The starting design is an 89-residue minibinder that sits against the β-strands of a DUF2470 domain-containing protein from Kocuria. Every structure and binding effect described here is computed, not measured.

Target sequence: MTASSERASTRTSTANSHASSGNAHGTTPCHLDVNATDTAARLLNGAGSVVIVCHDGTQGYTLDTALHGAAADGSRYLVAAPGHDEWPEMQPGRPQRVAMTISADAPLPDIRMNTAELTGHAMLTRCSEDEELALLAEGPLPSSVARTLACWPGAQLWRVEPLRMTIHHVHGSHALDNEALKPRAAWPSPSDELDAIEALRSEWGTYLTEIIPALRAASTVTAAFPDAPGGAHCATGRAYPVAVTDRDLSFLVAEGPKRETVVVPLMRPARSVDDLVNGVRELVAGTA

Starting binder sequence: MDFLAEIELNGKTITVDLYIDDETGRILSVQIPSALLNVFSNAGYTPEEAERIFRETLADFLEENPDGFDEDSIEDFARVMEEILLKLQ

The predicted pose of the binder on its target:
């Protein structure tokens, strides 16, 4: 294997492999990279749903995962049970390479839409019973992780170390370097996202109808979305918030038979629900 | 061994994470993101059928490069997958 990889290096994919969805806000490629790494951080912190596939033998085995999360010190965990009759026994303390997907779905129950997805590989290590007890006793686990571990008979705690991950979102795919995988806080949490959606709806009504023109005017990306389940005609138009980040919001906009996803950037990063609502007020005022 | 197949579709770069066993040359993992699975689904393919298409296409490239598998092979694979995806749209 001495020389083959060097021949391949003549076709470097450096500058051309970055997102090409345009620069509608006059932002640099750095803005797109920051949004992607912030999204990945939220997914690694416990947003979304995790699917784990083991590479043992010719058939993949899946864990029956309930949830995942990050402790305050940045350690990452998931709570799962082995797939019933066919999961091979795993010894505590032995790292195992797995395929991992963390998917963000729209937070609204009537909208079935994947809004971001983190794929790649991780090292997964089963915690021993003694380690689980120590972690529960000392309190470093997120409360949702600790509660689920304590209440689910047969549940196991697994330590997760991401190896190579790629974030997929409306702007395309971005491979993450090791720096981007380091633990860090990233607003919003899942509960902050829900609170932000409620605040927007409290300000402008459940369907946000009056601000649709402003959302479209500020939009940087639009994608046609064919049919959503239960998609009735909306004579006055409706906008459904399907994702909230600290830098943009994504809405599914239904007007008549037409369904489109619009991505609306904020003029400055939000650090709180109030910041986000104020950011949207600025967009609405700017359009009026 | 990990590879990223970079697929251009609709003005976006979408990557497929590939994992190939160094010792046997077997394809262990093909992680197809939802954006590509949707193209297959709209054309009537299940996720399992989409994965089979990716695996069989990649296997052809591995067979044609018996002396070594490298980034040029992955790039050629990505170009073939782009053609398939365009035909499905």
């Amino acid at each position: 294997m001495t020389a083959s990889s060097e021949r391949a290096s003549t076709r470097t994919s450096t500058a051309n492999s970055h997102a090409s969805s345009g620069n509608a806000h006059g932002t640099t490629p750095c803005h797109l990279d920051v949004n992607a790494t912030d999204t990945a951080a939220r997914l690694l912190n416990g947003a979304g749903s995790v699917v784990i596939v083991c590479h043992d033998g010719t058939q993949g085995y899946t864990l029956d995962t309930a949830l995942h999360g990050a402790a305050a010190d940045g350690s990452r965990y998931l709570v799962a049970a082995p797939g019933h009759d066919e999961w091979p026994e795993m010894q505590p303390g032995r790292p195992q390479r797995v395929a991992m997907t963390i998917s963000a779905d729209a937070p609204l129950p009537d909208i079935r839409m994947n809004t971001a997805e983190l794929t790649g590989h991780a090292m997964l290590t089963r915690c021993s019973e003694d380690e689980e007890l120590a972690l529960l006793a000392e309190g470093p686990l997120p409360s949702s992780v600790a509660r689920t571990l304590a209440c689910w008979p047969g549940a196991q705690l697994w330590r997760v170390e991401p190896l190579r991950m790629t974030i997929h979102h409306v702007h395309g795919s971005h491979a993450l370097d090791n720096e981007a995988l380091k633990p860090r806080a990233a607003w919003p949490s899942p509960s902050d996202e829900l609170d932000a959606i409620e605040a927007l709806r409290s300000e402008w009504g459940t369907y946000l109808t009056e601000i649709i023109p402003a959302l479209r005017a500020a939009s940087t990306v639009t994608a046609a979305f064919p049919d959503a389940p239960g998609g009735a005609h909306c004579a006055t138009g409706r906008a459904y918030p399907v994702a909230v980040t600290d830098r943009d919001l994504s809405f599914l906009v239904a007007e008549g038979p037409k369904r489109e996803t619009v991505v609306v950037p904020l003029m400055r990063p939000a650090r709180s629900v109030d910041d986000l609502v104020n950011g949207v007020r600025e967009l609405v005022a700017g359009t009026a | 061994m990990d590879f990223l197949a970079e697929i251009e579709l609709n003005g976006k770069t979408i990557t497929v994470d590939l994992y190939i066993d160094d010792e046997t040359g077997r394809i262990l993992s093909v992680q197809i993101p939802s954006a590509l699975l949707n193209v297959f689904s709209n054309a009537g393919y299940t996720p399992e059928e989409a994965e089979r298409i990716f695996r069989e296409t990649l296997a052809d490239f591995l067979e044609e490069n018996p002396d070594g598998f490298d980034e040029d092979s992955i790039e050629d694979f990505a170009r073939v997958m782009e053609e398939i995806l365009l035909k499905l749209q």

The binder's second strand pairs with the target, backbone to backbone, between T13 and target S173. On the third strand, Q31 hydrogen-bonds to the backbone of target M100 and G120. Binder D2 and Y19 both meet target R97, while binder P33 rests on target H168 and binder S34 hydrogen-bonds to target E117.

## Design 1

Q: Binder D17 grazes target G120 and R164, while binder E6 and E75 make no lasting contact. True or false: E6→K, D17→E and E75→K together change binding very little.

A: False; predicted binding deteriorates sharply, and no reliable pose emerges. No single substitution can be blamed. The starting design remains the parent sequence, the one on which variants are built.

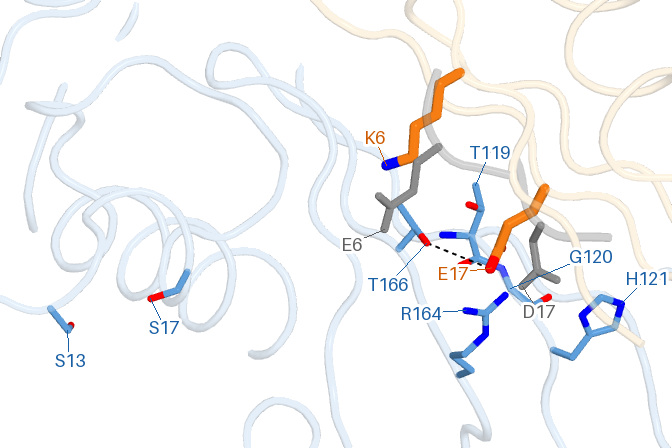
D17→E and E6→K near target S17, G120 and R164, with old side chains gray, new ones orange and target residues blue. Each close-up shows one of several predicted models, with close polar atoms joined by dashes; the text follows the consensus of the predictions, so the two can differ.

## Design 2

Q: In a binder loop, R26 brushes target T58; binder E8 and D72 have no steady target partner. Should I expect E8→R, R26→V and D72→K to boost binding?

A: Yes, a boost is predicted, and this becomes the parent sequence. None of the new residues holds a target contact, but the binder shifts and its Q31 now lies against target T119. The benefit may be indirect, and its source is unresolved.

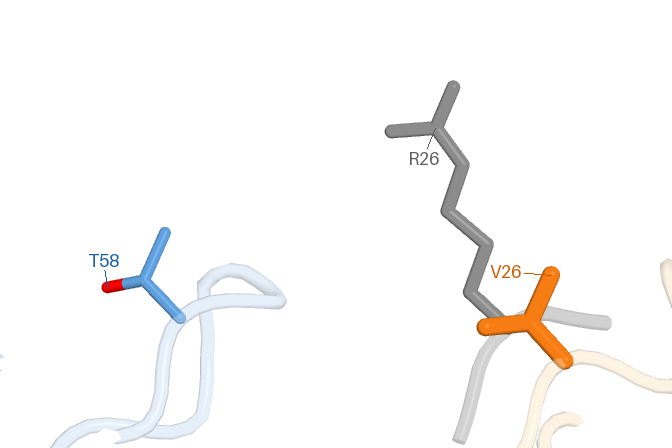
R26→V beside target T58.

## Design 3

Q: On the binder's second strand, Y19 rests against target R97 and H121. Does Y19→D undermine what the parent sequence does well?

A: Yes, modelled binding weakens, so tyrosine stays. In a shifted pose, the aspartate forms a salt bridge with target R97 and still touches H121, but binder Q31 loses its packing against target A99. A charge pair apparently cannot replace the broad tyrosine ring.

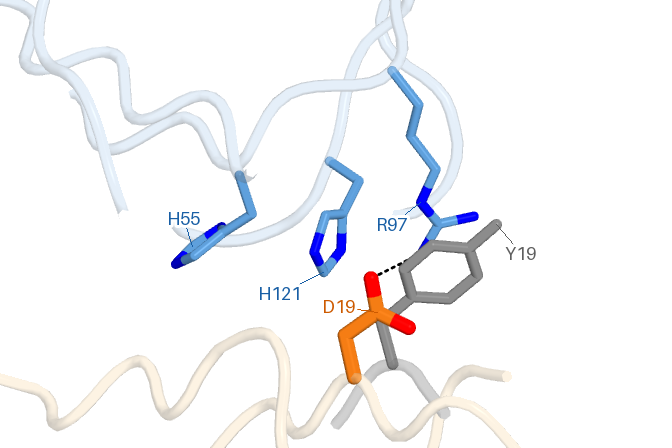
Y19→D with target H55, R97 and H121.

## Design 4

Q: Binder E6, on the first strand, and the helical E51 and E75 all lack steady target contacts. True or false: E6→V, E51→I and E75→D make little difference.

A: False; computed binding falls steeply, with no dependable pose, and the substitutions are dropped. The contacts offer no explanation.

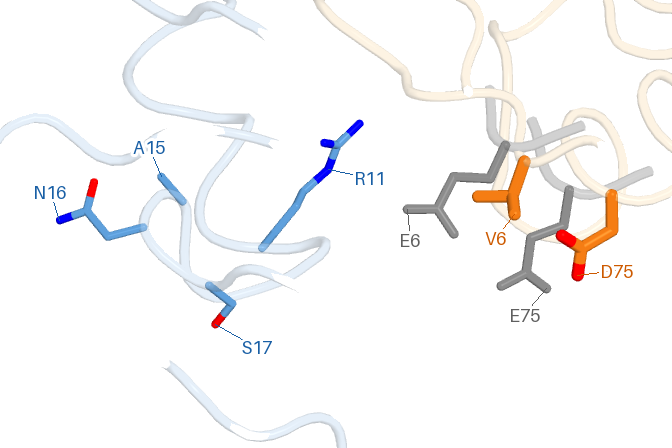
E6→V and E75→D with target R11, A15, N16 and S17.

## Design 5

Q: Binder K12 hydrogen-bonds to the backbone of target V170. Binder Q31 bonds to the backbone of target M100 and G120 and lies against A99, T119 and G120. Should I expect K12→Q and Q31→N to boost binding?

A: No, expect a large decline; neither is kept. Q12 only skims target V170. N31 retains the backbone bonds and adds one to target T101, but loses the packing, perhaps because it is shorter. Binder T15 also loses its bond to target S173, and new contacts at binder T13, D17 and S29 do not compensate. Either substitution could be responsible.

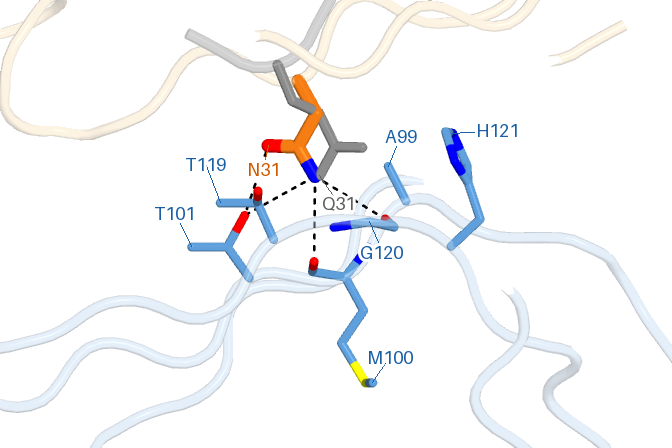
Q31→N among target A99, M100, T101, T119 and G120.

## Design 6

Q: Binder D2 forms salt bridges with target R97 and R164, and binder S29, on the third strand, hydrogen-bonds to target H121. Do D2→E and S29→Y undermine this arrangement?

A: Yes, predicted binding suffers badly, and the parent sequence stands. The variant cannot be placed with confidence. The longer acid may misalign with the arginines, or the tyrosine may crowd the interface.

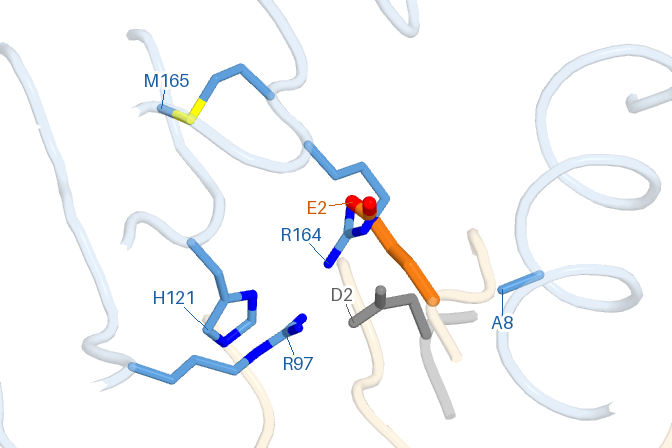
D2→E laid onto the parent sequence's pose, near target R97 and R164.

## Design 7

Q: Binder Y19 lies against target R97 and H121. True or false: Y19→H, which keeps an aromatic ring, changes binding very little.

A: False; modelled binding deteriorates greatly, leaving no trustworthy pose. Tyrosine is retained. Since aspartate also falls short, the position seems to favor tyrosine's larger flat surface, a natural partner for arginine and histidine.

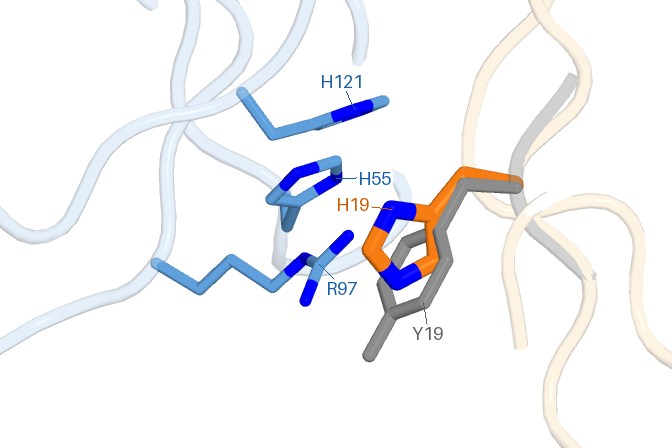
Y19→H overlaid on the parent sequence's pose, with target H55, R97 and H121.

## Design 8

Q: The small hydroxyl of binder S29 sits by target H121, to which this residue hydrogen-bonds. Should I expect S29→W to boost binding?

A: No, a steep decline is predicted, without a reliable pose, so serine stays. This substitution comes alone, and it suggests that there is too little room here for a bulky ring, consistent with the tyrosine in design 6.

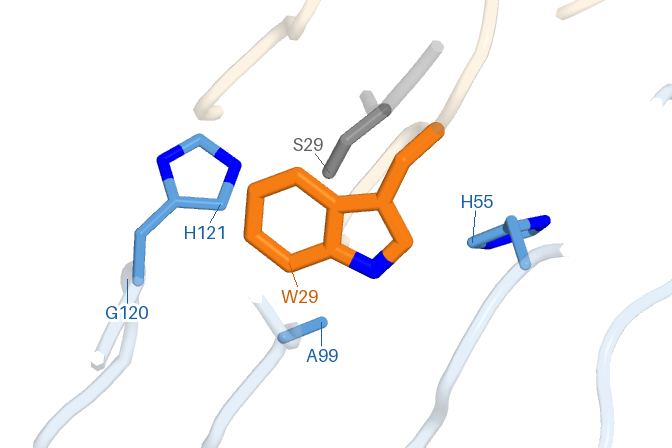
S29→W with target H55, A99, G120 and H121.

## Design 9

Q: Binder E6 holds no persistent contact with the target. Does E6→M undermine the parent sequence?

A: Yes, computed binding is far poorer, and glutamate stays. Methionine makes no steady contact either, so the contacts do not explain the loss. Designs 1 and 4 also remove this glutamate, suggesting that its charge or its role in the binder's fold matters.

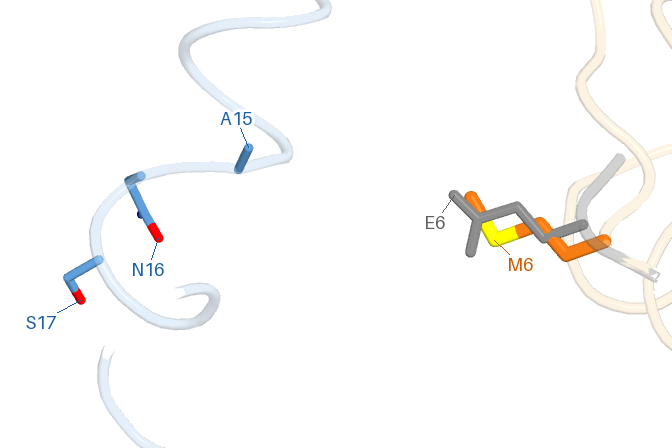
E6→M near target A15, N16 and S17.

## Design 10

Q: On the binder's first strand, L4 lightly touches target R164, T166 and A175; binder V26 has no steady partner. True or false: L4→R and V26→R change binding very little.

A: False; predicted binding improves, and both enter the parent sequence. In a shifted pose, R4 lies against target R164 and A175 and hydrogen-bonds to T166 and the M165 backbone. Binder R26 rests on target G57 and bonds to its backbone. These gains seem to outweigh placing a positive charge beside target R164 and losing that residue's salt bridge with binder D2. Neither arginine can take sole credit.

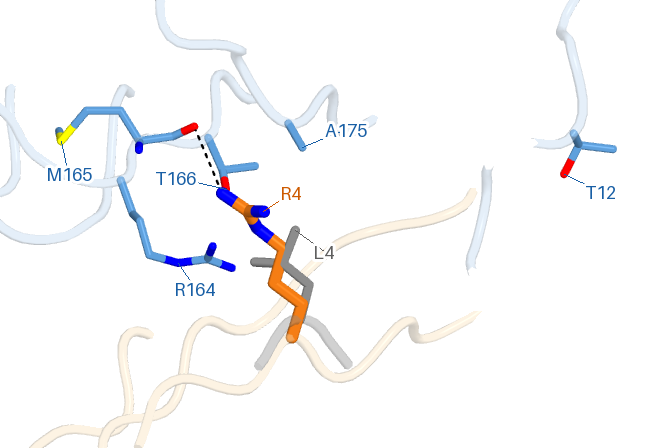
L4→R with target R164, M165, T166 and A175.

## Design 11

Q: Binder R26 bonds to target G57, while binder L28 leans on target H55 and makes a backbone hydrogen bond with it. Do R26→P and L28→Q undermine the parent sequence?

A: Yes, heavily in the prediction, which gives no dependable pose; both are discarded. Proline may distort the loop, or polar glutamine may pack less well than leucine.

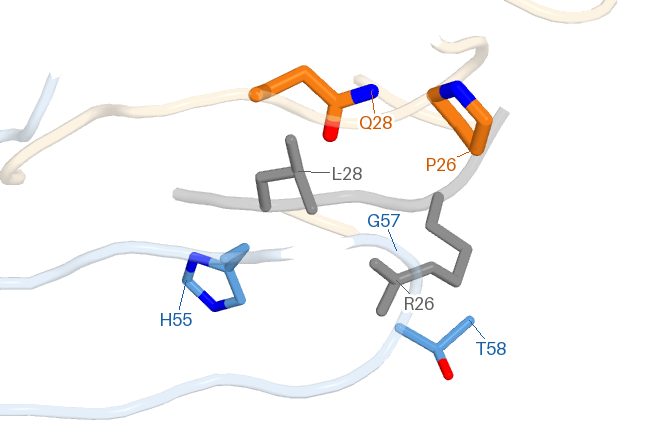
L28→Q and R26→P beside target H55, G57 and T58.

## Design 12

Q: Binder R4 engages target R164, M165, T166 and A175, binder T13 pairs with target S173, and binder Q31 nestles around target G120. Should I expect R4→H, T13→N and Q31→N to boost binding?

A: No, expect a severe decline with no credible pose, so none is carried forward. Histidine and asparagine shorten the reach at positions 4 and 31, and asparagine suits a strand less well than threonine. Any of these could contribute.

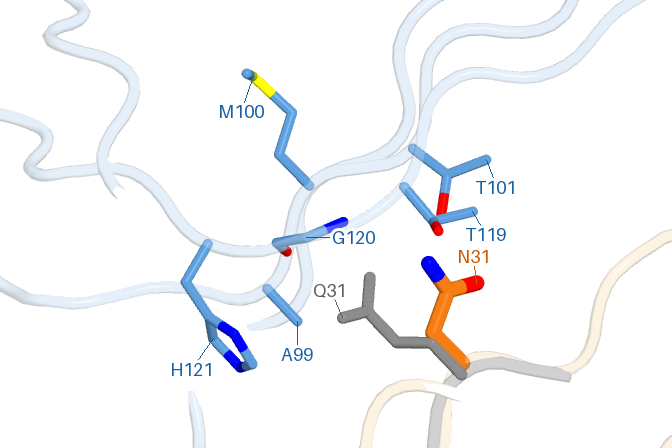
Q31→N superimposed on the parent sequence's pose, among target A99, M100, T119 and G120.

## Design 13

Q: Binder T15 touches target T166 and makes a backbone hydrogen bond with S173. Binder Q31 bonds to target M100 and G120, and binder T46, in a loop, has no steady contact. True or false: T15→V, Q31→R and T46→D make little difference.

A: False; modelled binding is much worse, and the parent sequence stands. V15 adds packing against target S173, and D46 stays unengaged. R31 reaches target A99 and T101 but gives up the backbone bonds. The binder moves, bringing its K12 to target A224 and D227 while losing hydrogen bonds to target T119 and T166 and the pairing of binder T13 with target S173. The bulkier residue at 31 is a plausible cause, though it is not isolated.

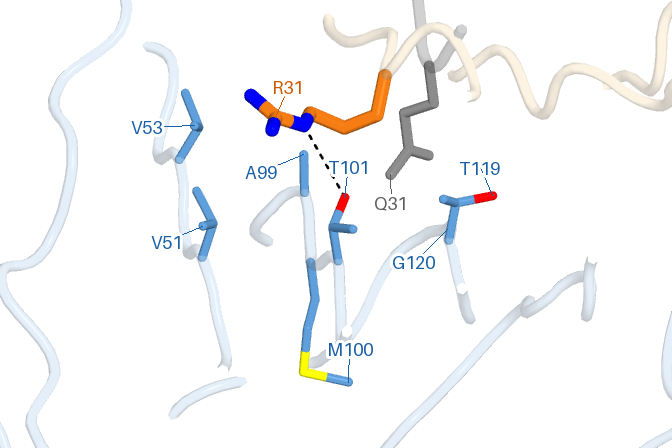
Q31→R among target A99, M100, T101 and G120.

## Design 14

Q: Binder D2 forms a salt bridge with target R97 and touches R164, and binder R26 bonds to target G57. Should I expect D2→H and R26→Q to boost binding?

A: No, a large drop is predicted, the pose is uncertain, and neither is kept. Removing an acid beside the target's arginines is probably costly, although the loop substitution may also matter.

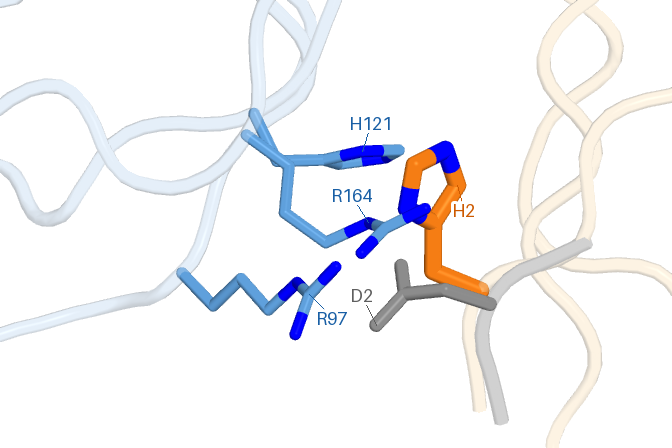
D2→H laid onto the parent sequence's pose, with target R97, H121 and R164.

## Design 15

Q: Binder D2 pairs with target R97, binder R4 bonds to target M165 and T166, and binder S29 now only grazes target H55, A99 and H121. Do D2→P, R4→F and S29→Q undermine the parent sequence?

A: Yes, computed binding is far weaker, with no reliable placement, and all are dropped. Proline and phenylalanine cannot supply the old polar side-chain contacts, and glutamine may crowd position 29, but these effects cannot be separated.

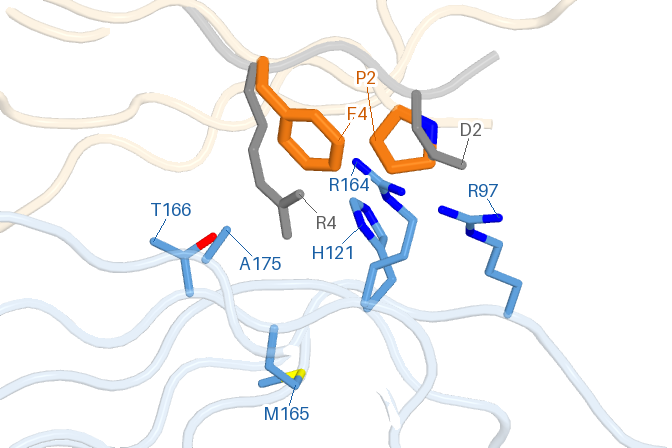
R4→F and D2→P overlaid on the parent sequence's pose, near target R97, R164, M165 and T166.

## Design 16

Q: On the binder's second strand, T15 rests on target T166 and makes a backbone hydrogen bond with S173. True or false: T15→I changes binding very little.

A: False; predicted binding improves, and isoleucine is kept. The pose shifts, and I15 preserves those contacts while adding packing against target S173. Like threonine, isoleucine is β-branched and suits a strand, and its larger nonpolar surface probably fits more snugly. Valine makes the same contacts in design 13, where the accompanying substitutions may mask any benefit.

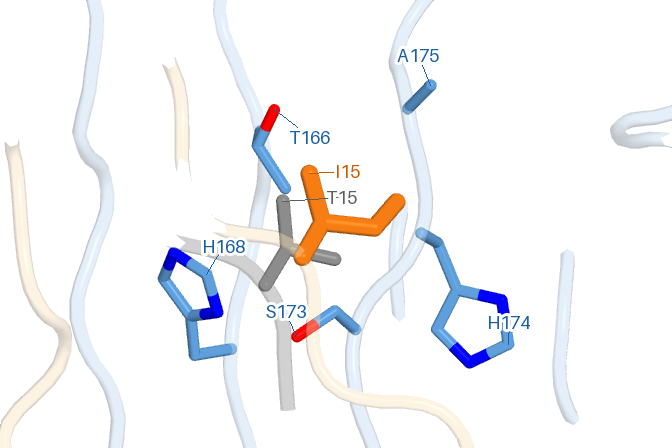
T15→I with target T166, H168 and S173.

## What the predictions favor

Design 16 ranks best overall, with predicted binding far better than the starting design's and a confidently modelled interface. It differs from the start by L4→R, E8→R, T15→I and D72→K.

Final binder sequence: MDFRAEIRLNGKTIIVDLYIDDETGRILSVQIPSALLNVFSNAGYTPEEAERIFRETLADFLEENPDGFDEKSIEDFARVMEEILLKLQ

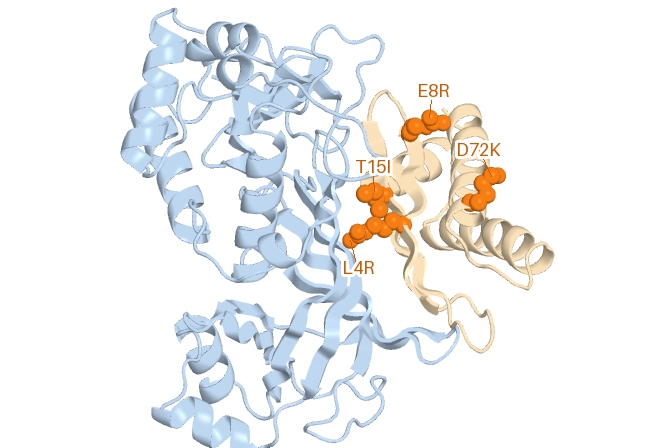
The whole final complex, with the target pale blue, the binder pale orange and side chains that differ from the start as orange spheres.

The predictions favor a binder strand that pairs with target S173 through position 13 and carries a nonpolar, β-branched side chain at 15. On that strand, binder K12 bonds to the backbone of target V170, and binder D17 to target T119 and T166. Around target R97 and R164, they favor aspartate at binder position 2, tyrosine at 19, and a long hydrogen-bond donor at 4 that reaches the backbone of target M165. Glutamine at 31 fits against target G120, while binder L28, P33 and S34 meet target H55, H168 and E117, respectively.

Single substitutions argue against a bulky ring at 29, a smaller replacement for Y19, and giving up binder E6, despite its lack of steady contact. Replacing binder D2, R4 or Q31 also looks unfavorable, though that evidence comes only from combined substitutions.